# Designing a minibinder against a Pseudomonas DUF551 protein

Target, a DUF551 domain-containing protein from Pseudomonas (possibly one domain of it): MSEWIKCSDRLPETPVNSDTTFIVAVYRSRTYKTYVFAAEWLNEKLLNTDDDEQPEEGTPFTGWYSLEPHDDFDEYWMPLIDSGSGDEVTHWQPMPSPPGTQP

Starting binder, 89 residues: SNIRIRVRLGKGKKVIIAVQKNGQVTPLQAKKEEEGDEIRLTHFKVQRLARDPDVMRAVARALRRQGYDVEMEEEEDSVTLILRRRRSQ

Computed backbone of the complex, before any changes:
Amino acid sequence: MSEWIKCSDRLPETPVNSDTTFIVAVYRSRTYKTYVFAAEWLNEKLLNTDDDEQPEEGTPFTGWYSLEPHDDFDEYWMPLIDSGSGDEVTHWQPMPSPPGTQP
Amino acid sequence: SNIRIRVRLGKGKKVIIAVQKNGQVTPLQAKKEEEGDEIRLTHFKVQRLARDPDVMRAVARALRRQGYDVEMEEEEDSVTLILRRRRSQ
């Protein structure tokens, strides 16, 4: 059983140019409550601007994101925290393993 | 604080604009459509960052430095950048 890791103590250690799903605890200043859900940690992930046969090097991004479906972009990376909102990703933990089908 | 923009139009229909503000780099996404000598960047509206007029003006300025004439069309719920390559002398 995984325990909460404070973001102030350490952030996920993940491969460069990756996005990895974790469970996060997010404090919302509007409600003064903490919410728990899955989000993506990007570590220097390159977001490409081209579809050609030799893709150009993208710009690296690091931080907490949600990956949203979008009709015009197929997928859209939304920052989990708006700058200046007072919201904060306070803790994270690994995704739980899927439930077992055997005793 | 100072806003720095990195943008590269490329050949694809999706443009990722890197917005550096307050020491953080955030993606701003746009759809690119080309018709003749005109390039339209659209679909900013779903992104909170695009609602900051200083950010959108910085994007336009960065594109002008790359040799484009840039016009910004603002509607109630959208922003469109219209680009034409400047004929330099």

The site combined hydrophobic strand residues with acidic loops. The binder's Ile16, Val25 and Pro27 gathered around target Phe61, with Leu47 and Tyr65 alongside. Binder Gln29 and His43 lay against target Phe73, and the backbone of binder Lys11 and Gly12 hydrogen-bonded to target Asp50.

All structures and binding outcomes here came from a prediction model, not from experiment. Each variant carried replacements in the binder and was compared with the baseline, the best design up to that point.

## 1. Gln29→Tyr

The Gln29→Tyr variant looked like a far better binder in the prediction. Glutamine, on the binder's third strand, had rested against target Phe73 and Tyr76. Tyrosine kept both contacts, reached Trp77 and hydrogen-bonded to its backbone. A ring with a polar tip probably suited this aromatic patch because it could both cover surface and satisfy a backbone group. This variant became the baseline.

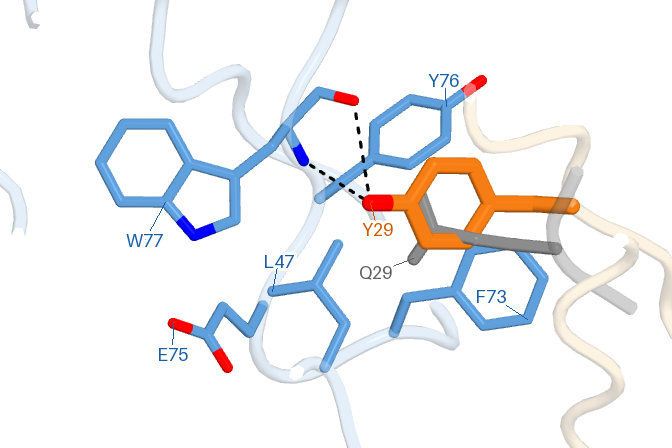
Gln29→Tyr near target Phe73, Tyr76 and Trp77, with the old side chain gray, the new one orange and target residues blue. These views use one predicted model apiece and draw its polar contacts as dashes; the discussion ignores those that don't recur across predictions.

## 2. Val25→Arg and Phe44→Tyr

Following Val25→Arg and Phe44→Tyr, predicted binding was enhanced. Arg25, also on the third strand, kept valine's contact with target Phe61 and added a salt bridge to Glu44 and a hydrogen bond to the Pro60 backbone. On the fourth strand, binder Phe44 had lacked a steady partner, whereas tyrosine met target His70, Asp72 and Phe73 and hydrogen-bonded to Asp72. Either replacement could have helped, and both were carried forward.

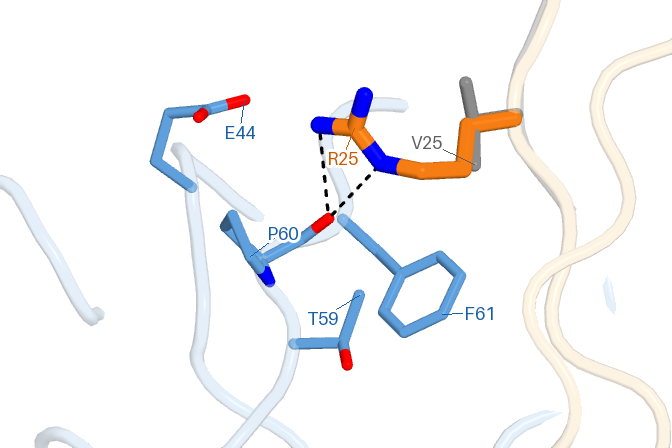
Val25→Arg beside target Glu44, Thr59, Pro60 and Phe61.

## 3. Pro27→Trp and Arg51→Tyr

For Pro27→Trp with Arg51→Tyr, predicted affinity fell sharply. The variant could not be placed reliably on the target. Pro27 had nestled against target Leu47, Phe61 and Tyr65, while binder Arg51, in a loop, had only grazed Asp82. Crowding by tryptophan was the likelier cause, though neither replacement was tested alone.

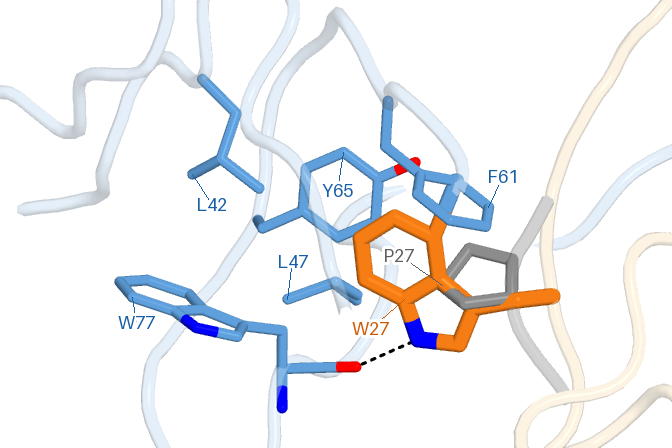
Pro27→Trp among target Leu47, Phe61, Tyr65 and Trp77.

## 4. Lys14→Leu and Arg51→Ala

The Lys14→Leu, Arg51→Ala variant was predicted to bind about as well as the baseline. Lys14, on the second strand, had contacted target Thr49, Asp50 and Phe73 and paired with Asp74. Leucine kept only Phe73, and Ala51 had no steady partner. Binder Arg25 also lost its salt bridge, and Ile16 its contacts with target Leu47 and Phe61. New contacts from binder Arg6 to target Glu53 and Arg8 to Asp50 may have compensated. The baseline stayed.

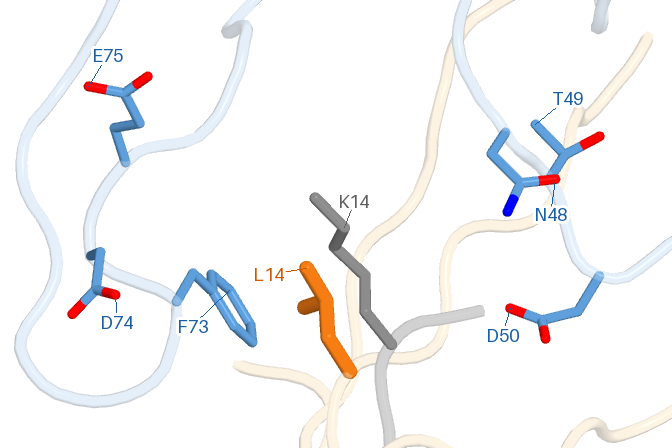
Lys14→Leu near target Thr49, Asp50, Phe73 and Asp74.

## 5. Arg48→Trp

Following Arg48→Trp, computed binding was essentially unaltered. Both side chains lay against target Asp82 from a binder loop. Trading a positive charge for a large ring made little difference, suggesting that this contact was undemanding. Arginine was retained.

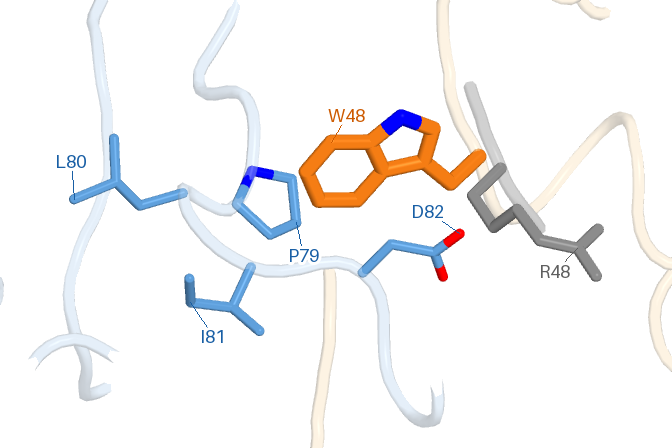
Arg48→Trp beside target Pro79, Leu80, Ile81 and Asp82.

## 6. Arg6→His

With Arg6→His, predicted affinity stayed level. Arginine, on the first strand, had hydrogen-bonded to target Thr59, which the shorter histidine only brushed. That bond was either minor or offset by new ones from the backbone of binder Gly10 and Gly12 to target Asp51. The replacement was not kept.

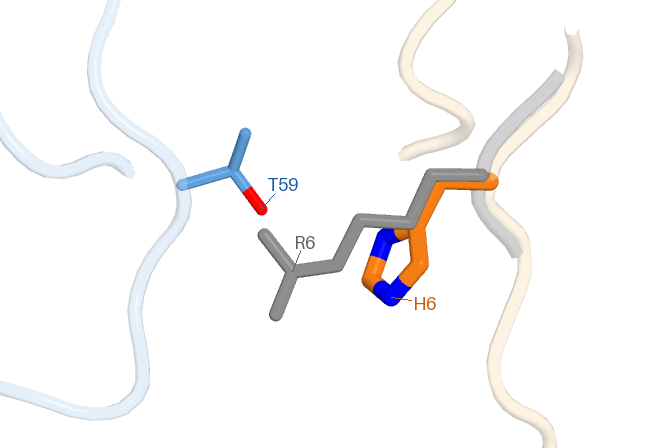
Arg6→His next to target Thr59.

## 7. Arg25→Pro and Tyr29→Phe

The Arg25→Pro, Tyr29→Phe variant looked like a much worse binder in the model. Proline touched target Thr59 and Phe61 but gave up arginine's links to Glu44 and Pro60. Phenylalanine preserved the aromatic contacts but had no hydroxyl to bond with the target's Trp77 backbone. Both replacements thus removed polar anchors while keeping hydrophobic contact, and proline may also have strained the strand. Their shares of the loss could not be separated.

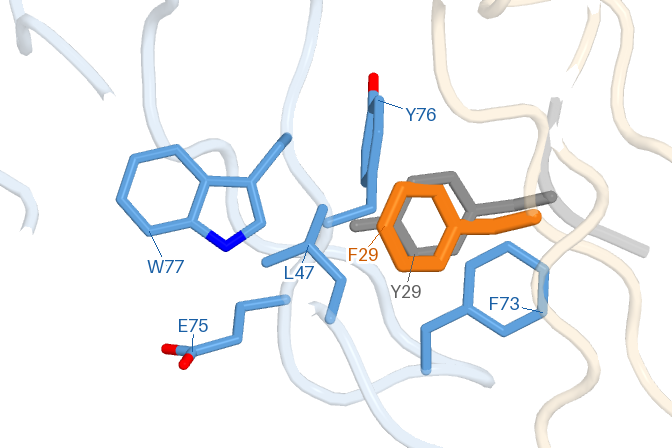
Tyr29→Phe against target Phe73, Tyr76 and Trp77.

## 8. Arg25→Gln and Ala30→Asp

Following Arg25→Gln and Ala30→Asp, predicted binding was greatly reduced. No dependable bound arrangement emerged, so any explanation was tentative. Glutamine lacked the charge and reach that arginine had offered target Glu44. Ala30 had only skimmed target Phe73, and aspartate there may have been repelled by the acidic loop around that residue.

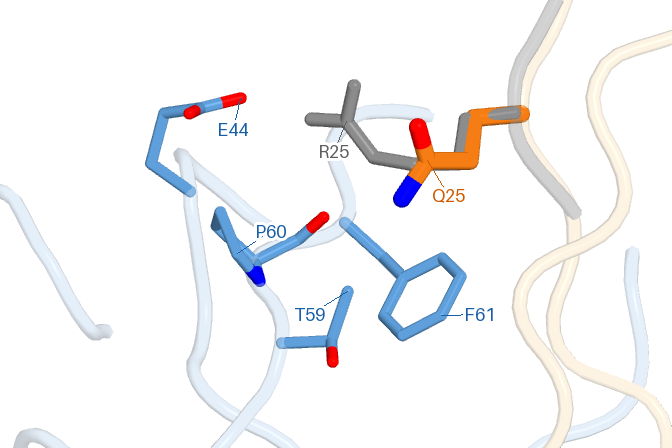
Arg25→Gln near target Glu44, Pro60 and Phe61, with the variant laid onto the baseline's pose.

## 9. Ile16→Ala and Gln47→Asp

For Ile16→Ala with Gln47→Asp, computed affinity dropped steeply. Isoleucine, on the second strand, had touched target Leu47 and Phe61, but alanine reached only Leu47. In a binder loop, Gln47 had leaned on target Tyr76, whereas aspartate made only glancing contact with Tyr76 and Met78. Binder Arg8 and Lys14 lost salt bridges too. Shortening both side chains plausibly left the interface underfilled.

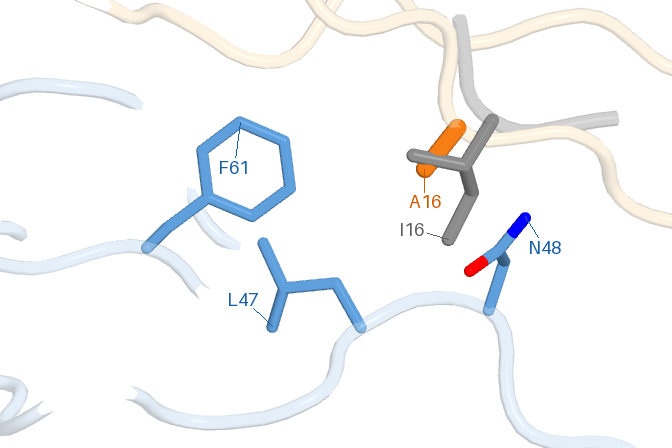
Ile16→Ala beside target Leu47, Asn48 and Phe61.

## 10. Gly12→Tyr and Ala18→Gln

The Gly12→Tyr, Ala18→Gln variant was predicted to be a worse binder than the baseline. Tyr12 lay against target Asp50 and Asp51, which glycine had scarcely reached. Gln18, on the second strand, added target Thr59 to alanine's contact with Phe61. The extra contact brought no benefit, and binder Arg8 lost its salt bridge to target Asp52. The loop may have needed glycine's flexibility, or a larger polar residue may have fitted poorly beside Phe61.

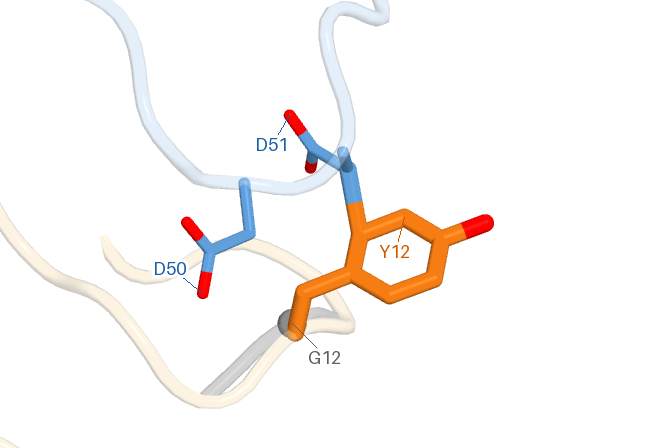
Gly12→Tyr next to target Asp50 and Asp51.

## 11. Arg8→Asn

Following Arg8→Asn, modelled binding was about the same. From its loop, arginine had formed a salt bridge with target Asp52 and a hydrogen bond to the Glu57 backbone. Asparagine merely grazed Thr49. Those links apparently contributed little, as often happens when water competes for charged groups. The baseline was unchanged.

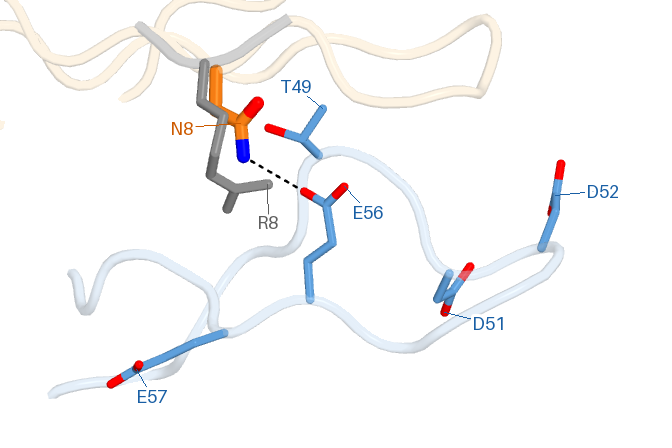
Arg8→Asn near target Thr49, Asp52 and Glu57.

## 12. Arg25→Ile and Tyr44→Ile

With Arg25→Ile and Tyr44→Ile, predicted affinity was far lower. Ile25 still touched target Phe61 but could not bond to Glu44 or Pro60. Binder Ile44 lost all of tyrosine's contacts with target His70, Asp72 and Phe73. This effectively undid the gains in contact from variant 2, again without separating the two positions.

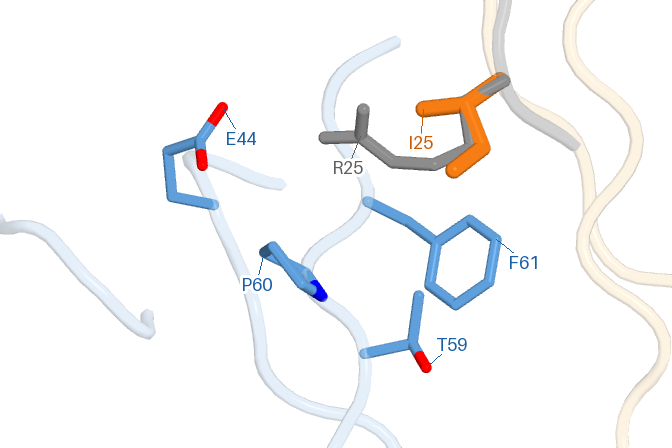
Arg25→Ile beside target Glu44, Pro60 and Phe61.

## 13. Tyr44→Pro and Val46→His

The Tyr44→Pro, Val46→His variant looked neither better nor worse than the baseline in the prediction. Proline still touched target His70 and Phe73 but lost the hydrogen bond to Asp72. His46, in the following loop, rested on target Met78 as valine had. Tyr44 seemed dispensable, although new contacts from binder Tyr29 to target Glu75 could have masked a cost. Neither replacement was kept.

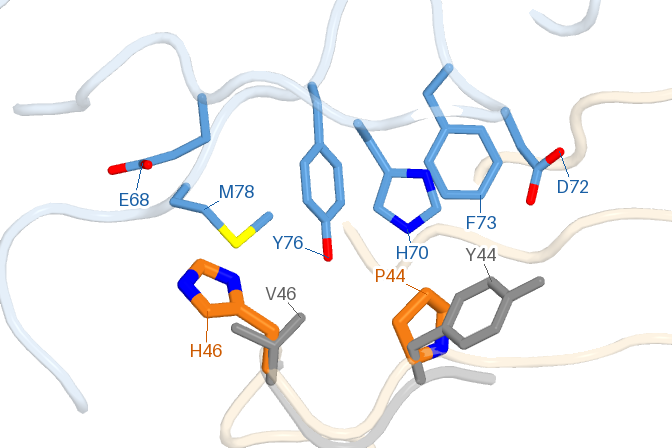
Tyr44→Pro and Val46→His near target His70, Asp72, Phe73 and Met78.

## 14. Ile16→Ala and Arg25→Pro

Following Ile16→Ala and Arg25→Pro, predicted binding was severely reduced. The binder shifted on the target. Ala16 lost target Phe61, touching Leu47 and Asn48 instead, and Pro25 kept Phe61 but lost Glu44 and Pro60. New backbone hydrogen bonds to target Thr59 and Tyr65 did not make up the difference. Changing two neighbors of Phe61 together probably unseated the binder.

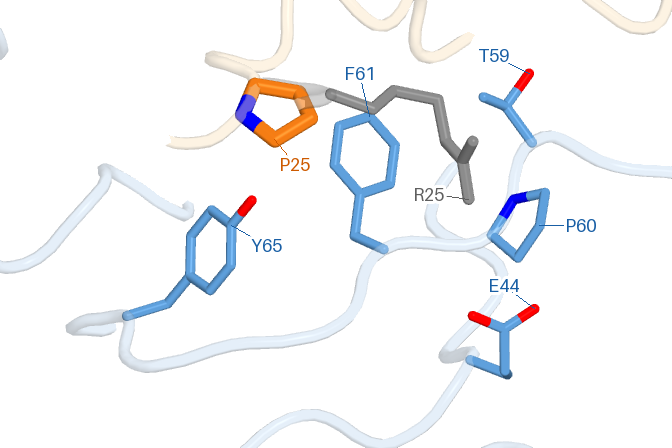
Arg25→Pro among target Glu44, Pro60, Phe61 and Tyr65.

## 15. Tyr44→Leu

For Tyr44→Leu, computed affinity was flat. Leucine made no lasting contact with the target, yet losing tyrosine's hold on His70, Asp72 and Phe73 had little apparent cost. This single replacement pointed to binder position 25 as the likelier driver in variants 2 and 12. Tyr44 remained in the baseline.

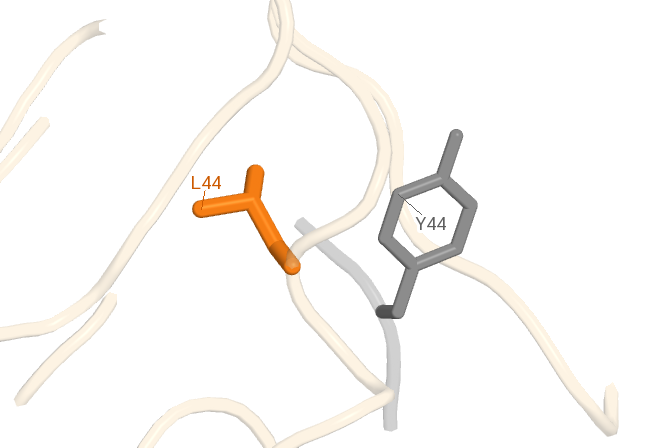
Tyr44→Leu, with the baseline binder laid onto the new pose and no target residue close enough to draw.

## 16. Arg6→Lys and Val46→Glu

The Arg6→Lys, Val46→Glu variant was predicted to be a better binder than the baseline. Lysine preserved the hydrogen bond to target Thr59. Glutamate gave up valine's contact with target Met78, lay against Tyr76 and hydrogen-bonded to both His70 and Tyr76. Even on an acidic target, a carboxylate could evidently find local donors. Glu46 was the more plausible contributor, but it was not isolated, and the binder's Arg8 and Lys11 also gained backbone bonds to target Thr49 and Asp50. Both replacements entered the baseline.

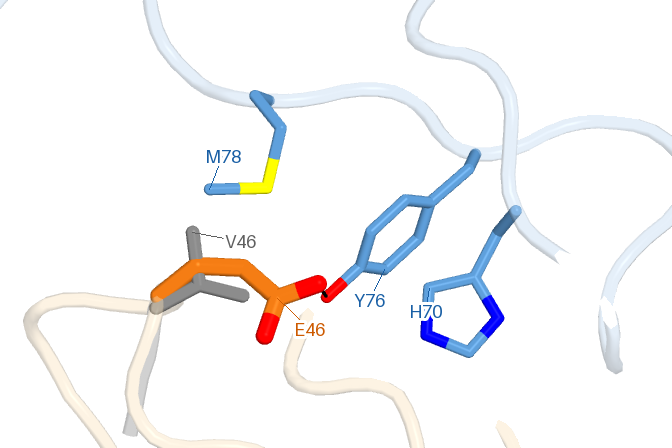
Val46→Glu beside target His70, Tyr76 and Met78.

## 17. Lys6→Asn and Ala18→Lys

Following Lys6→Asn and Ala18→Lys, modelled binding was reduced. Asn6 lost the bond to target Thr59, while Lys18 touched the same Thr59 and Phe61 as alanine had. The new backbone bonds from binder Arg8 and Lys11 disappeared. Since variant 6 had tolerated losing the Thr59 bond, and variant 10 had also enlarged Ala18, position 18 was the stronger suspect.

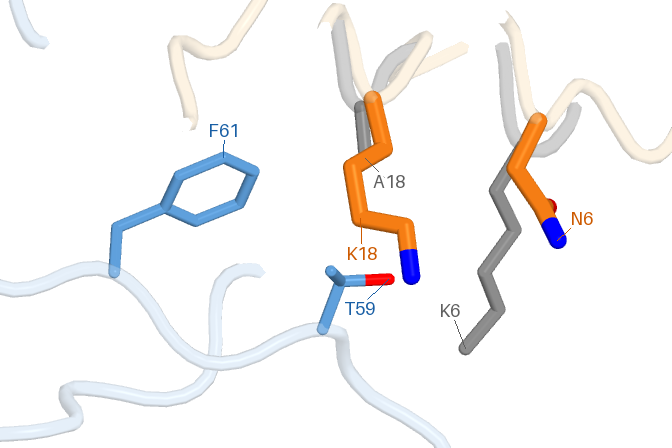
Ala18→Lys and Lys6→Asn near target Thr59 and Phe61.

## What the target wants from a binder

Variant 16 was the best design overall, with a confidently modelled interface and far better predicted binding than the start. It carried Arg6→Lys, Val25→Arg, Gln29→Tyr, Phe44→Tyr and Val46→Glu.

Final sequence: SNIRIKVRLGKGKKVIIAVQKNGQRTPLYAKKEEEGDEIRLTHYKEQRLARDPDVMRAVARALRRQGYDVEMEEEEDSVTLILRRRRSQ

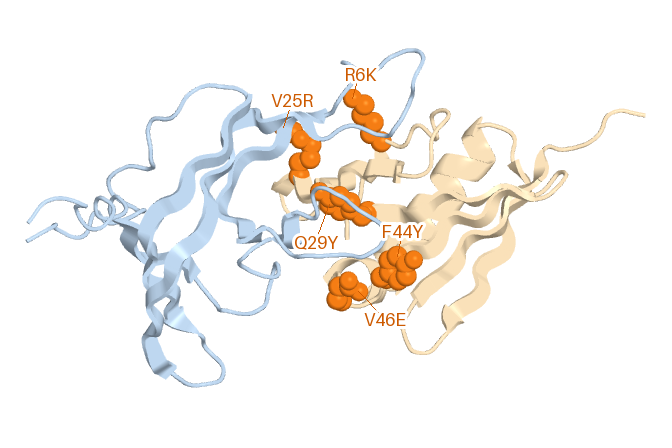
The whole final complex, with the target pale blue, the binder pale orange and side chains that differ from the start as orange spheres.

The predictions favored a binder anchored on two patches. At target Phe73, Tyr76 and Trp77, they favored tyrosine at binder position 29, offering a ring and a hydroxyl. This was the only gain traced to a single replacement. Nearby, they supported Glu46 as an acceptor for target His70 and Tyr76.

Around target Leu47, Phe61 and Tyr65, they favored a bulky aliphatic Ile16, a small Ala18, a compact Pro27 and a long, positive Arg25. Every variant that replaced Arg25 was predicted to be far worse, though its salt bridge to target Glu44 was probably only part of the reason, since variant 4 lost that bridge without penalty. Binder positions 6, 8, 14, 44, 48 and 51 each tolerated at least one different side chain.

The predictions argued against removing Arg25, shrinking Ile16, or enlarging Ala18 or Pro27, and more tentatively against a bulky residue at binder position 12 or aspartate at 30 or 47. All these warnings rested on paired replacements, so they remained inferences.